Q: The target is a TadE-like protein from Peptococcaceae: MAVLFVFIIHASWLYNNFQADRAARHGAVYLGTTNNYAKAKTVAENYLAKTQIFSRTKNVSVYWNGNSPACRVETSMKTFFPGIPKILNKNNPVWSKEVQIVKEAVAPGENRYINPSEYNWR

The starting minibinder is: SEADEAIQDLEDYADEMEPDLPKAIMLRLTARLLKREIKKDPSPKNLRMAAEIARAVIMMAENN

Predicted structure:
């Protein structure tokens, strides 16, 4: 039974890592095509809100990393791991273990190198 | 049983949200797996642990 719970937490953690990376990719691509910081951030935030499991968004940042548009996503899972044994043992106070998930994606910016003036219209 | 009741609570919580959300799918999968495990081993200790896991998963869903 405890193995099942550990499996659920690890599967959710892996899934949330994958979706955070995809959210960052969406934000970076949107910034690269539109140069609209607010909308690019919103794109990543909306993707996270629709997809993540047992995880909350802490920060979404979009920026140009040199010639490449980028997005950094920070989320966290409050899993009660390793605190779950304490839940099952009612004599101990429950504590939550907060696991941070940080992903950064850089979108293809190679088209920016062909025409340097494209970066000046930021 | 306490286990059946806690698993039903988990399913009821999942029913309050859109069924195709990944969160709802994970909650229903968890309930399905817990039911399978208590069927394999219906001992009182295993039933209590299943109930506690169901409650912990609900708490994770509520606190994130």
């Amino acid at each position: 039974m405890a193995v099942l719970f550990v499996f659920i937490i690890h599967a959710s953690w892996l899934y949330n890592n994958f979706q955070a990376d995809r959210a960052a990719r969406h934000g970076a691509v949107y910034l690269g095509t539109t140069n609209n910081y607010a909308k690019a951030k919103t794109v990543a935030e909306n993707y996270l809100a629709k997809t993540q499991i047992f995880s909350r968004t802490k920060n979404v940042s979009v920026y140009w990393n040199g010639n490449s548009p980028a997005c950094r996503v920070e989320t966290s899972m409050k899993t009660f791991f390793p605190g779950i044994p304490k839940i099952l043992n009612k004599n101990n106070p429950v504590w939550s273990k907060e696991v941070q998930i940080v992903k950064e994606a850089v979108a293809p910016g190679e088209n920016r190198y062909i025409n340097p003036s494209e970066y000046n219209w930021r | 049983s306490e286990a059946d009741e806690a698993i039903q609570d988990l399913e009821d919580y999942a029913d309050e949200m859109e069924p195709d959300l990944p969160k709802a799918i994970m909650l229903r999968l968890t309930a399905r797996l817990l039911k399978r495990e208590i069927k394999k081993d219906p001992s009182p200790k295993n039933l209590r642990m299943a109930a506690e896991i169901a409650r912990a998963v609900i708490m994770m869903a509520e606190n994130n």

A: All structures and outcomes here are computed predictions, none confirmed by experiment.

Q: Does the binder triple mutation Leu33His/Leu34Lys/Ala50Glu hurt or help binding?

A: It hurts predicted binding badly. Leu33 and Leu34 in binder helix 2 originally touch target Leu4, and Ala50 in helix 3 meets target Met1. The variant cannot be placed reliably, perhaps because polar side chains suit this greasy patch poorly.

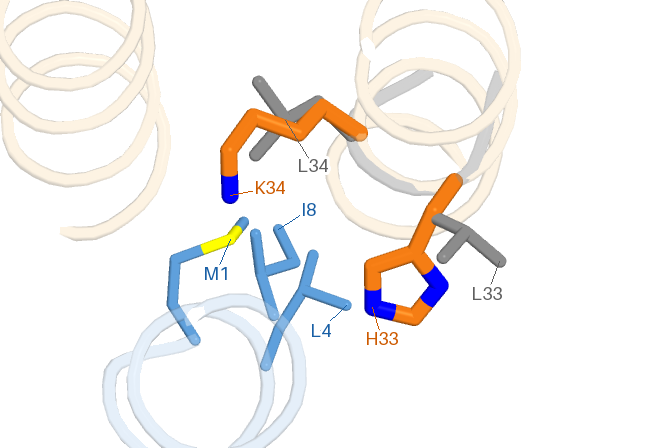
Leu34Lys and Leu33His overlaid on the earlier pose, with old side chains gray, new ones orange, and target Met1, Leu4 and Ile8 blue. Throughout, dashed lines are the polar contacts of just the one model drawn; the text follows the consensus of the predictions, so the two can differ.

Q: True or false: with Glu52Leu, the binder no longer binds as well as the running best.

A: False; it is predicted to bind better, and the mutation is kept. In helix 3, Glu52 rests against target Leu88, whereas leucine finds no lasting partner, so the contacts don't explain the gain.

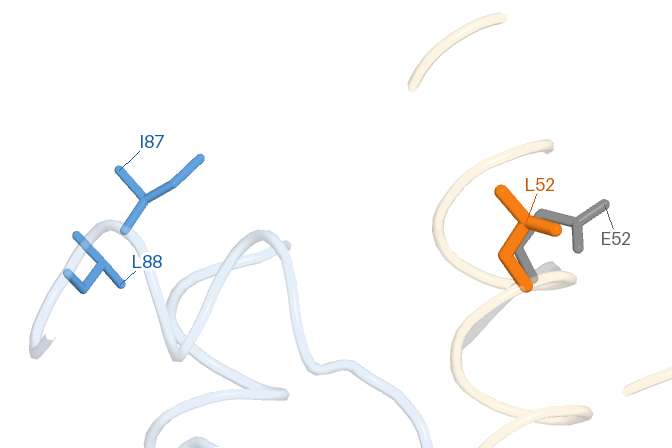
Glu52Leu beside target Ile87 and Leu88.

Q: Would Lys23Gln likely compromise the binder's hold?

A: Unlikely; the predicted hold stays about the same, so lysine remains. In helix 2, Lys23 only grazes target Ile53, while glutamine packs against it and hydrogen-bonds to the target's Phe54 backbone. Binder Met60 and Asn64 lose target Thr79 and Lys78 respectively, which may cancel the benefit.

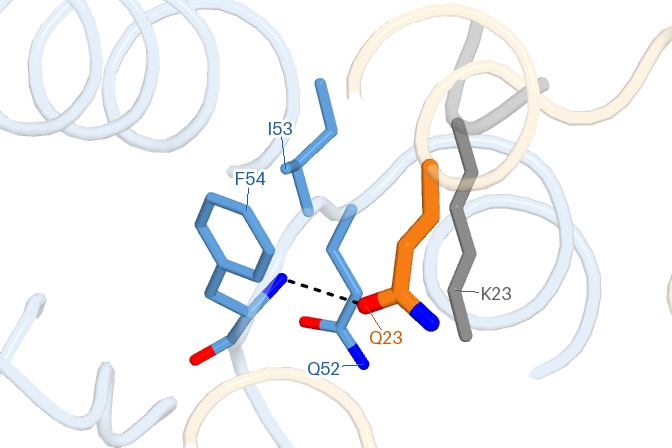
Lys23Gln with target Gln52, Ile53 and Phe54.

Q: Does Leu34Ile hurt or help?

A: It helps predicted binding and joins the running best. This helix 2 side chain switches from target Leu4 to Met1. Isoleucine stays hydrophobic but branches closer to the backbone, a shape that may fit better here.

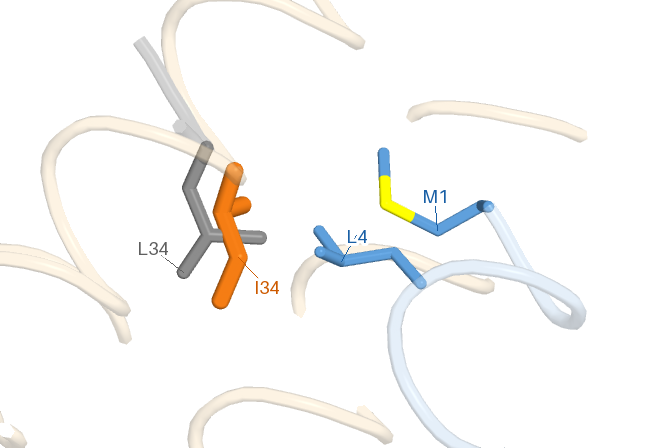
Leu34Ile near target Met1 and Leu4.

Q: True or false: Thr30Val weakens binding relative to the running best.

A: True, predicted binding is far weaker, and threonine stays. Either residue reaches target Ile8 from helix 2, but binder Val57 loses target Phe5 and binder Met60 loses target Ile9. Trading a hydroxyl for a methyl may disturb how the neighboring helix sits.

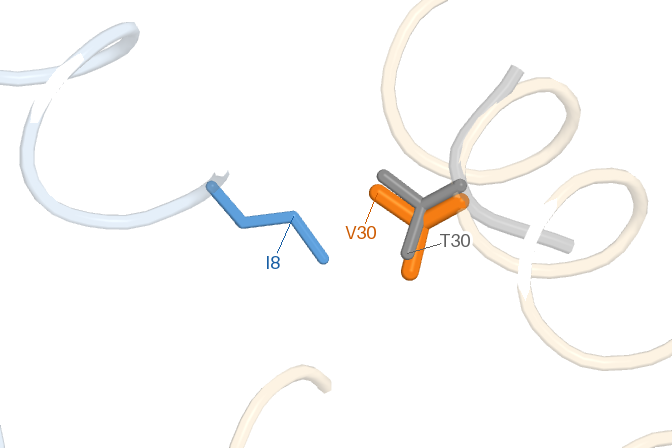
Thr30Val next to target Ile8.

Q: Would Leu21Met/Lys23Arg/Ala50Ser likely loosen the hold?

A: Yes, the modelled hold loosens greatly. Binder loop residue 21 gives up its faint touch on target Lys50, although Arg23 lies against target Ile53 and Ser50 retains target Met1. Binder Pro22, Leu27 and Met59 lose target Ile53, Phe54 and Trp95 respectively. That lost hydrophobic packing may matter, but no single mutation can be blamed.

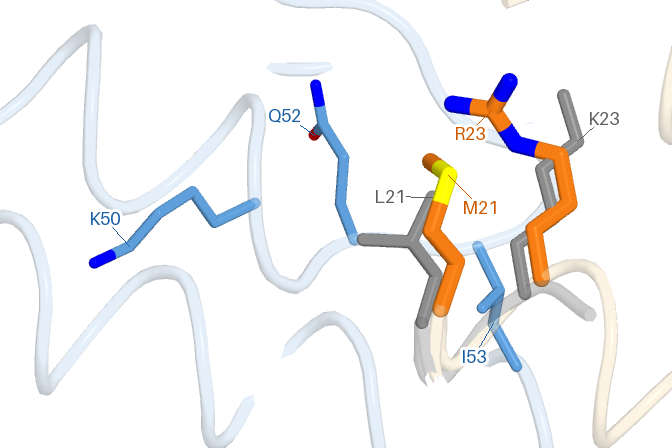
Lys23Arg and Leu21Met with target Lys50, Gln52 and Ile53.

Q: Say whether Met26Phe/Leu33Lys/Met59Gln hurts or helps.

A: It hurts severely in the prediction. In the running best, Met26 in helix 2 covers target Ile53 and Phe54, Leu33 meets target Leu4, and Met59 in helix 3 touches target Phe80, Pro93 and Trp95. No dependable complex emerges afterward; a rigid ring and two polar replacements could each disrupt these nonpolar contacts.

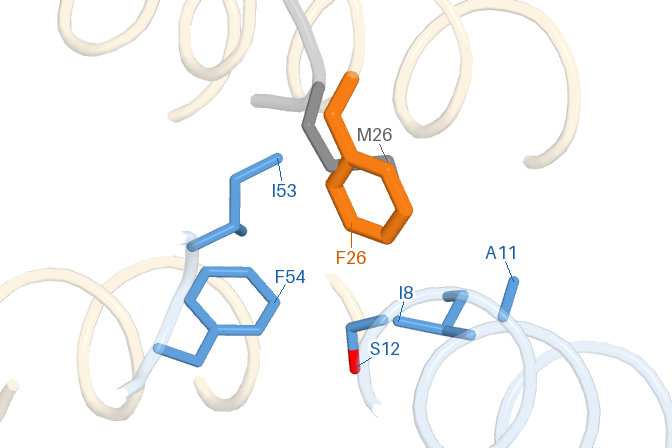
Met26Phe among target Ile8, Ala11, Ser12, Ile53 and Phe54.

Q: True or false: with Asn64Ala, the binder falls short of the running best.

A: True, it is expected to bind far less well. The binder's terminal Asn64 hydrogen-bonds to the backbones of target Phe54 and Lys78 and nestles against both and Ser55. Alanine's side chain cannot form such bonds, and the variant has no trustworthy placement, suggesting that asparagine is an anchor.

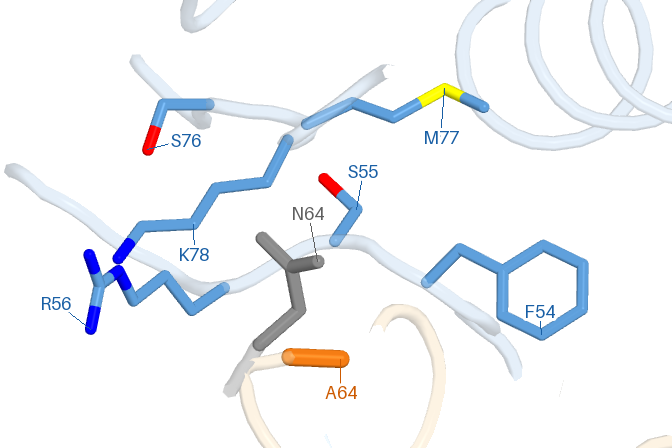
Asn64Ala with target Phe54, Ser55, Arg56 and Lys78.

Q: Would Ala56Lys likely compromise the hold?

A: Yes, the predicted loss is large. Ala56 in helix 3 sits against target Phe5 and Phe80, and lysine keeps only Phe5. Binder Asn63 picks up target Phe80, but Val57 loses target Phe54, and Met59 and Met60 lose target Trp95. A long, charged side chain probably fits poorly among these aromatic rings.

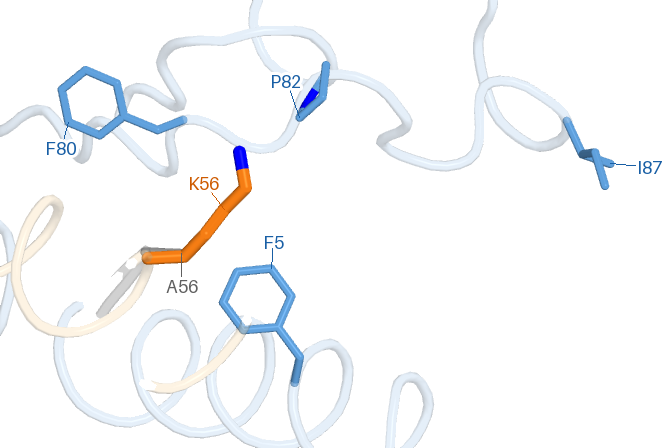
Ala56Lys amid target Phe5, Phe80, Pro82 and Ile87.

Q: Does Asn63Glu help or hurt?

A: It hurts predicted binding. Near the end of helix 3, glutamate trades packing against target Trp95 for a salt bridge with target Lys78 and a hydrogen bond from its own backbone to target Arg56. Binder Met59 also loses that tryptophan. The new polar contacts may not repay the lost packing.

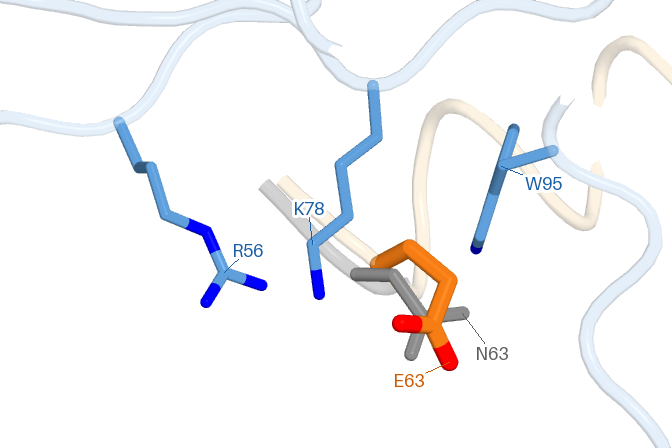
Asn63Glu with target Arg56, Lys78 and Trp95.

Q: True or false: Glu18Asp/Lys23Gln/Thr30Val binds less well than the running best.

A: False; computed binding improves, and all three mutations carry forward. Gln23 replaces lysine's glancing contacts with packing against target Ile53 and Phe54 and a hydrogen bond to the latter's backbone. Val30 still meets target Ile8, loop residue 18 has no stable target contact in either form, and binder Leu21 settles against target Lys50.

Earlier, Lys23Gln alone makes little difference and Thr30Val alone does far worse, so their effects seem to depend on context. The contacts don't explain the reversal.

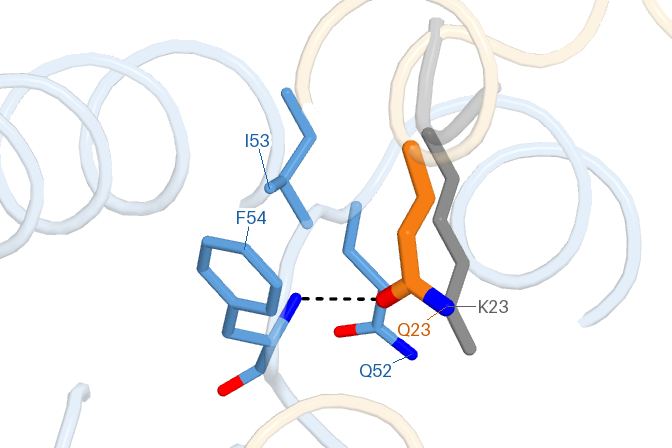
Lys23Gln beside target Gln52, Ile53 and Phe54.

Q: Would Gln23Leu/Val57Glu/Met59Gln likely weaken the grip?

A: Yes, the expected grip is far weaker, with no clear binding arrangement. Leucine cannot supply Gln23's side-chain hydrogen bond, Val57 in helix 3 becomes charged where it meets target Phe5 and Phe54, and Met59 turns polar beside target Phe80. Burying a charge is a plausible cause, though it isn't isolated here.

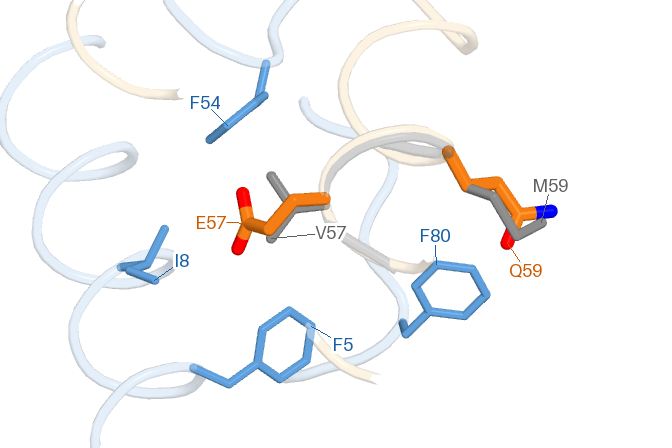
Met59Gln and Val57Glu overlaid on the earlier pose, with target Phe5, Ile8, Phe54 and Phe80.

Q: Say whether Ala50Val/Ile53Phe/Met60Glu helps or hurts.

A: It hurts predicted binding greatly. Along helix 3 of the running best, Ala50 touches target Met1, the binder's own Ile53 meets target Met1 and Phe5, and Met60 lies among target Phe5, Ile9, Phe54, Thr79 and Phe80. The variant's placement is uncertain. Extra bulk, a carboxylate in a largely hydrophobic pocket, or both could be responsible.

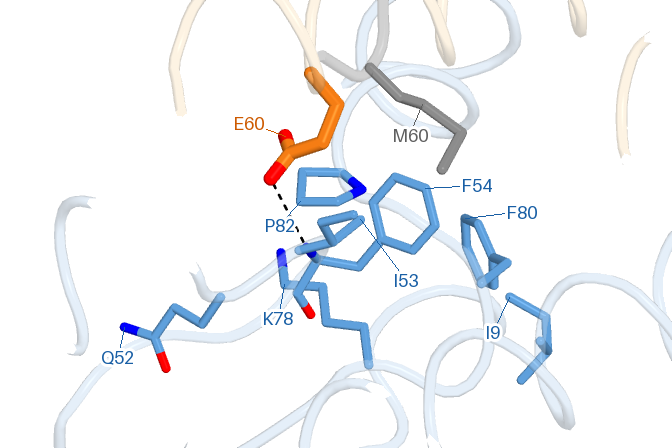
Met60Glu among target Ile9, Phe54, Lys78 and Phe80.

Q: True or false: with Ala56Ser, the binder no longer matches the running best's binding.

A: False; it is modelled to bind better and becomes the running best. Serine keeps alanine's contact with target Phe5 and replaces packing against target Phe80 with a hydrogen bond to its backbone. Binder Leu52 and Ile53 gain target Pro82, though Gln23 loses target Ile53 and Met60 loses target Phe80. Unlike lysine, serine seems small enough to fit while offering a useful hydroxyl.

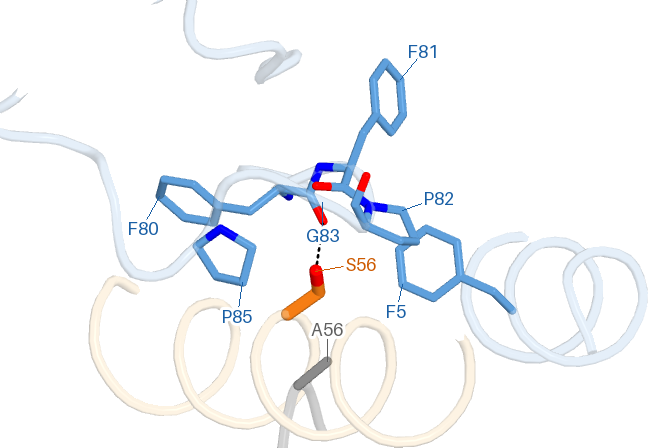
Ala56Ser with target Phe5, Phe80, Phe81 and Pro82.

Q: Would Asp15Glu/Leu21Ser/Asn46Met likely compromise the hold?

A: Yes, the predicted hold weakens. In helix 3, Met46 packs against target Met1, which asparagine only brushes, but binder Ala50 loses that contact. Ser21 lets go of target Lys50, and residue 15 in helix 1 has no steady partner either way. Binder Gln23 also leaves target Phe54 to bond with the target's Gln52 backbone. Together, the losses may outweigh the gains.

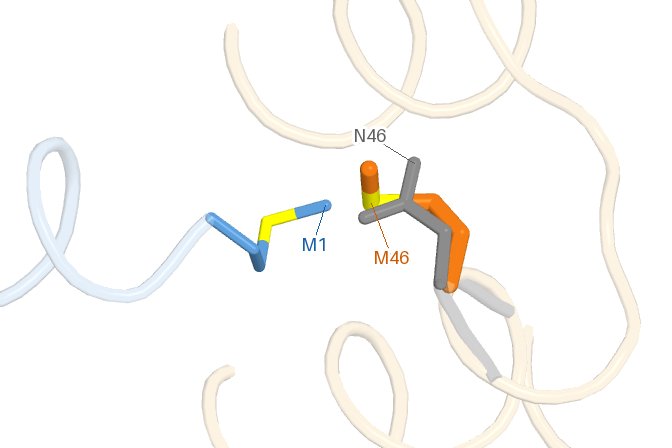
Asn46Met next to target Met1.

Q: Does Leu27Phe/Ser56Gln/Asn63Arg hurt or help?

A: It hurts predicted binding sharply. Beforehand, Leu27 in helix 2 leans on target Phe54, Ser56 bonds to the target's Phe80 backbone, and Asn63 touches that same residue. The variant yields no convincing complex. All three replacements are larger, so crowding is plausible, but their effects can't be separated.

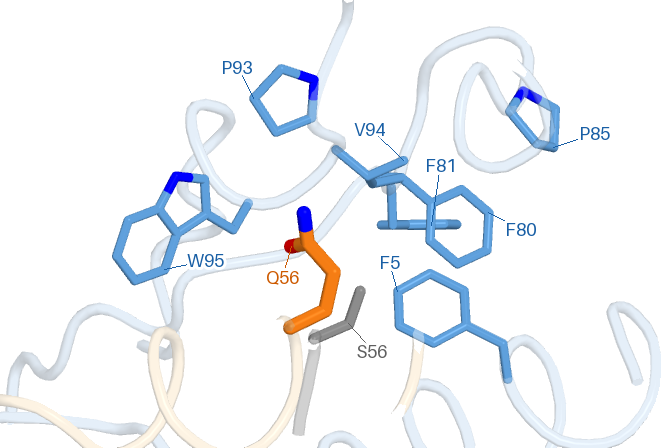
Ser56Gln near target Phe5, Phe80, Phe81 and Trp95.

Q: Which design is best overall?

A: The one carrying Glu18Asp/Lys23Gln/Thr30Val/Leu34Ile/Glu52Leu/Ala56Ser, which has a confidently modelled interface and is predicted to bind far better than the start: SEADEAIQDLEDYADEMDPDLPQAIMLRLVARLIKREIKKDPSPKNLRMAALIARSVIMMAENN

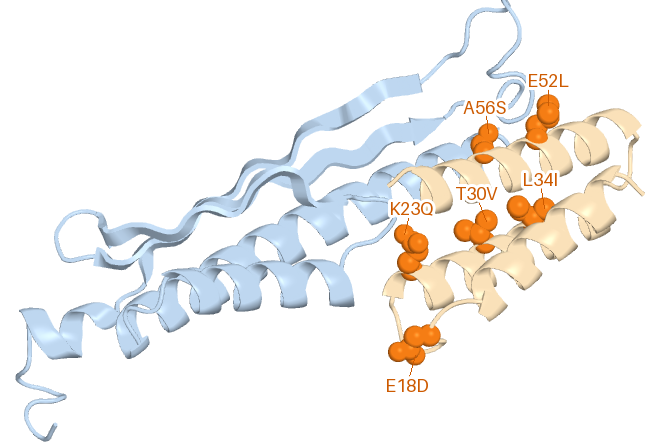
The final complex, with the target pale blue, the binder pale orange and side chains that differ from the start as orange spheres.

Q: What does this target want from a binder?

A: The predictions favor a hydrophobic face across helices 2 and 3. Binder Pro22, Met26, Leu27, Val57 and Ala61 cover the target's Ile53 and Phe54 patch, while Val30, Leu33, Ala50 and binder Ile53 line the target's N-terminal stretch. Met60 spans target Ile9 and Phe54, and Leu52 and Met59 meet target Pro82 and Phe80 respectively. Isoleucine is preferred to leucine at binder position 34, despite having no steady contact in the final complex.

Around that face, they favor neutral polar side chains that bond to the target's backbone: Gln23 in combination with Asp18 and Val30, a small serine at 56, and the terminal Asn64. They disfavor lysine at 56, glutamate at 63 and alanine at 64. On the less direct evidence of combined mutations, they also argue against adding charge or bulky rings to the hydrophobic face.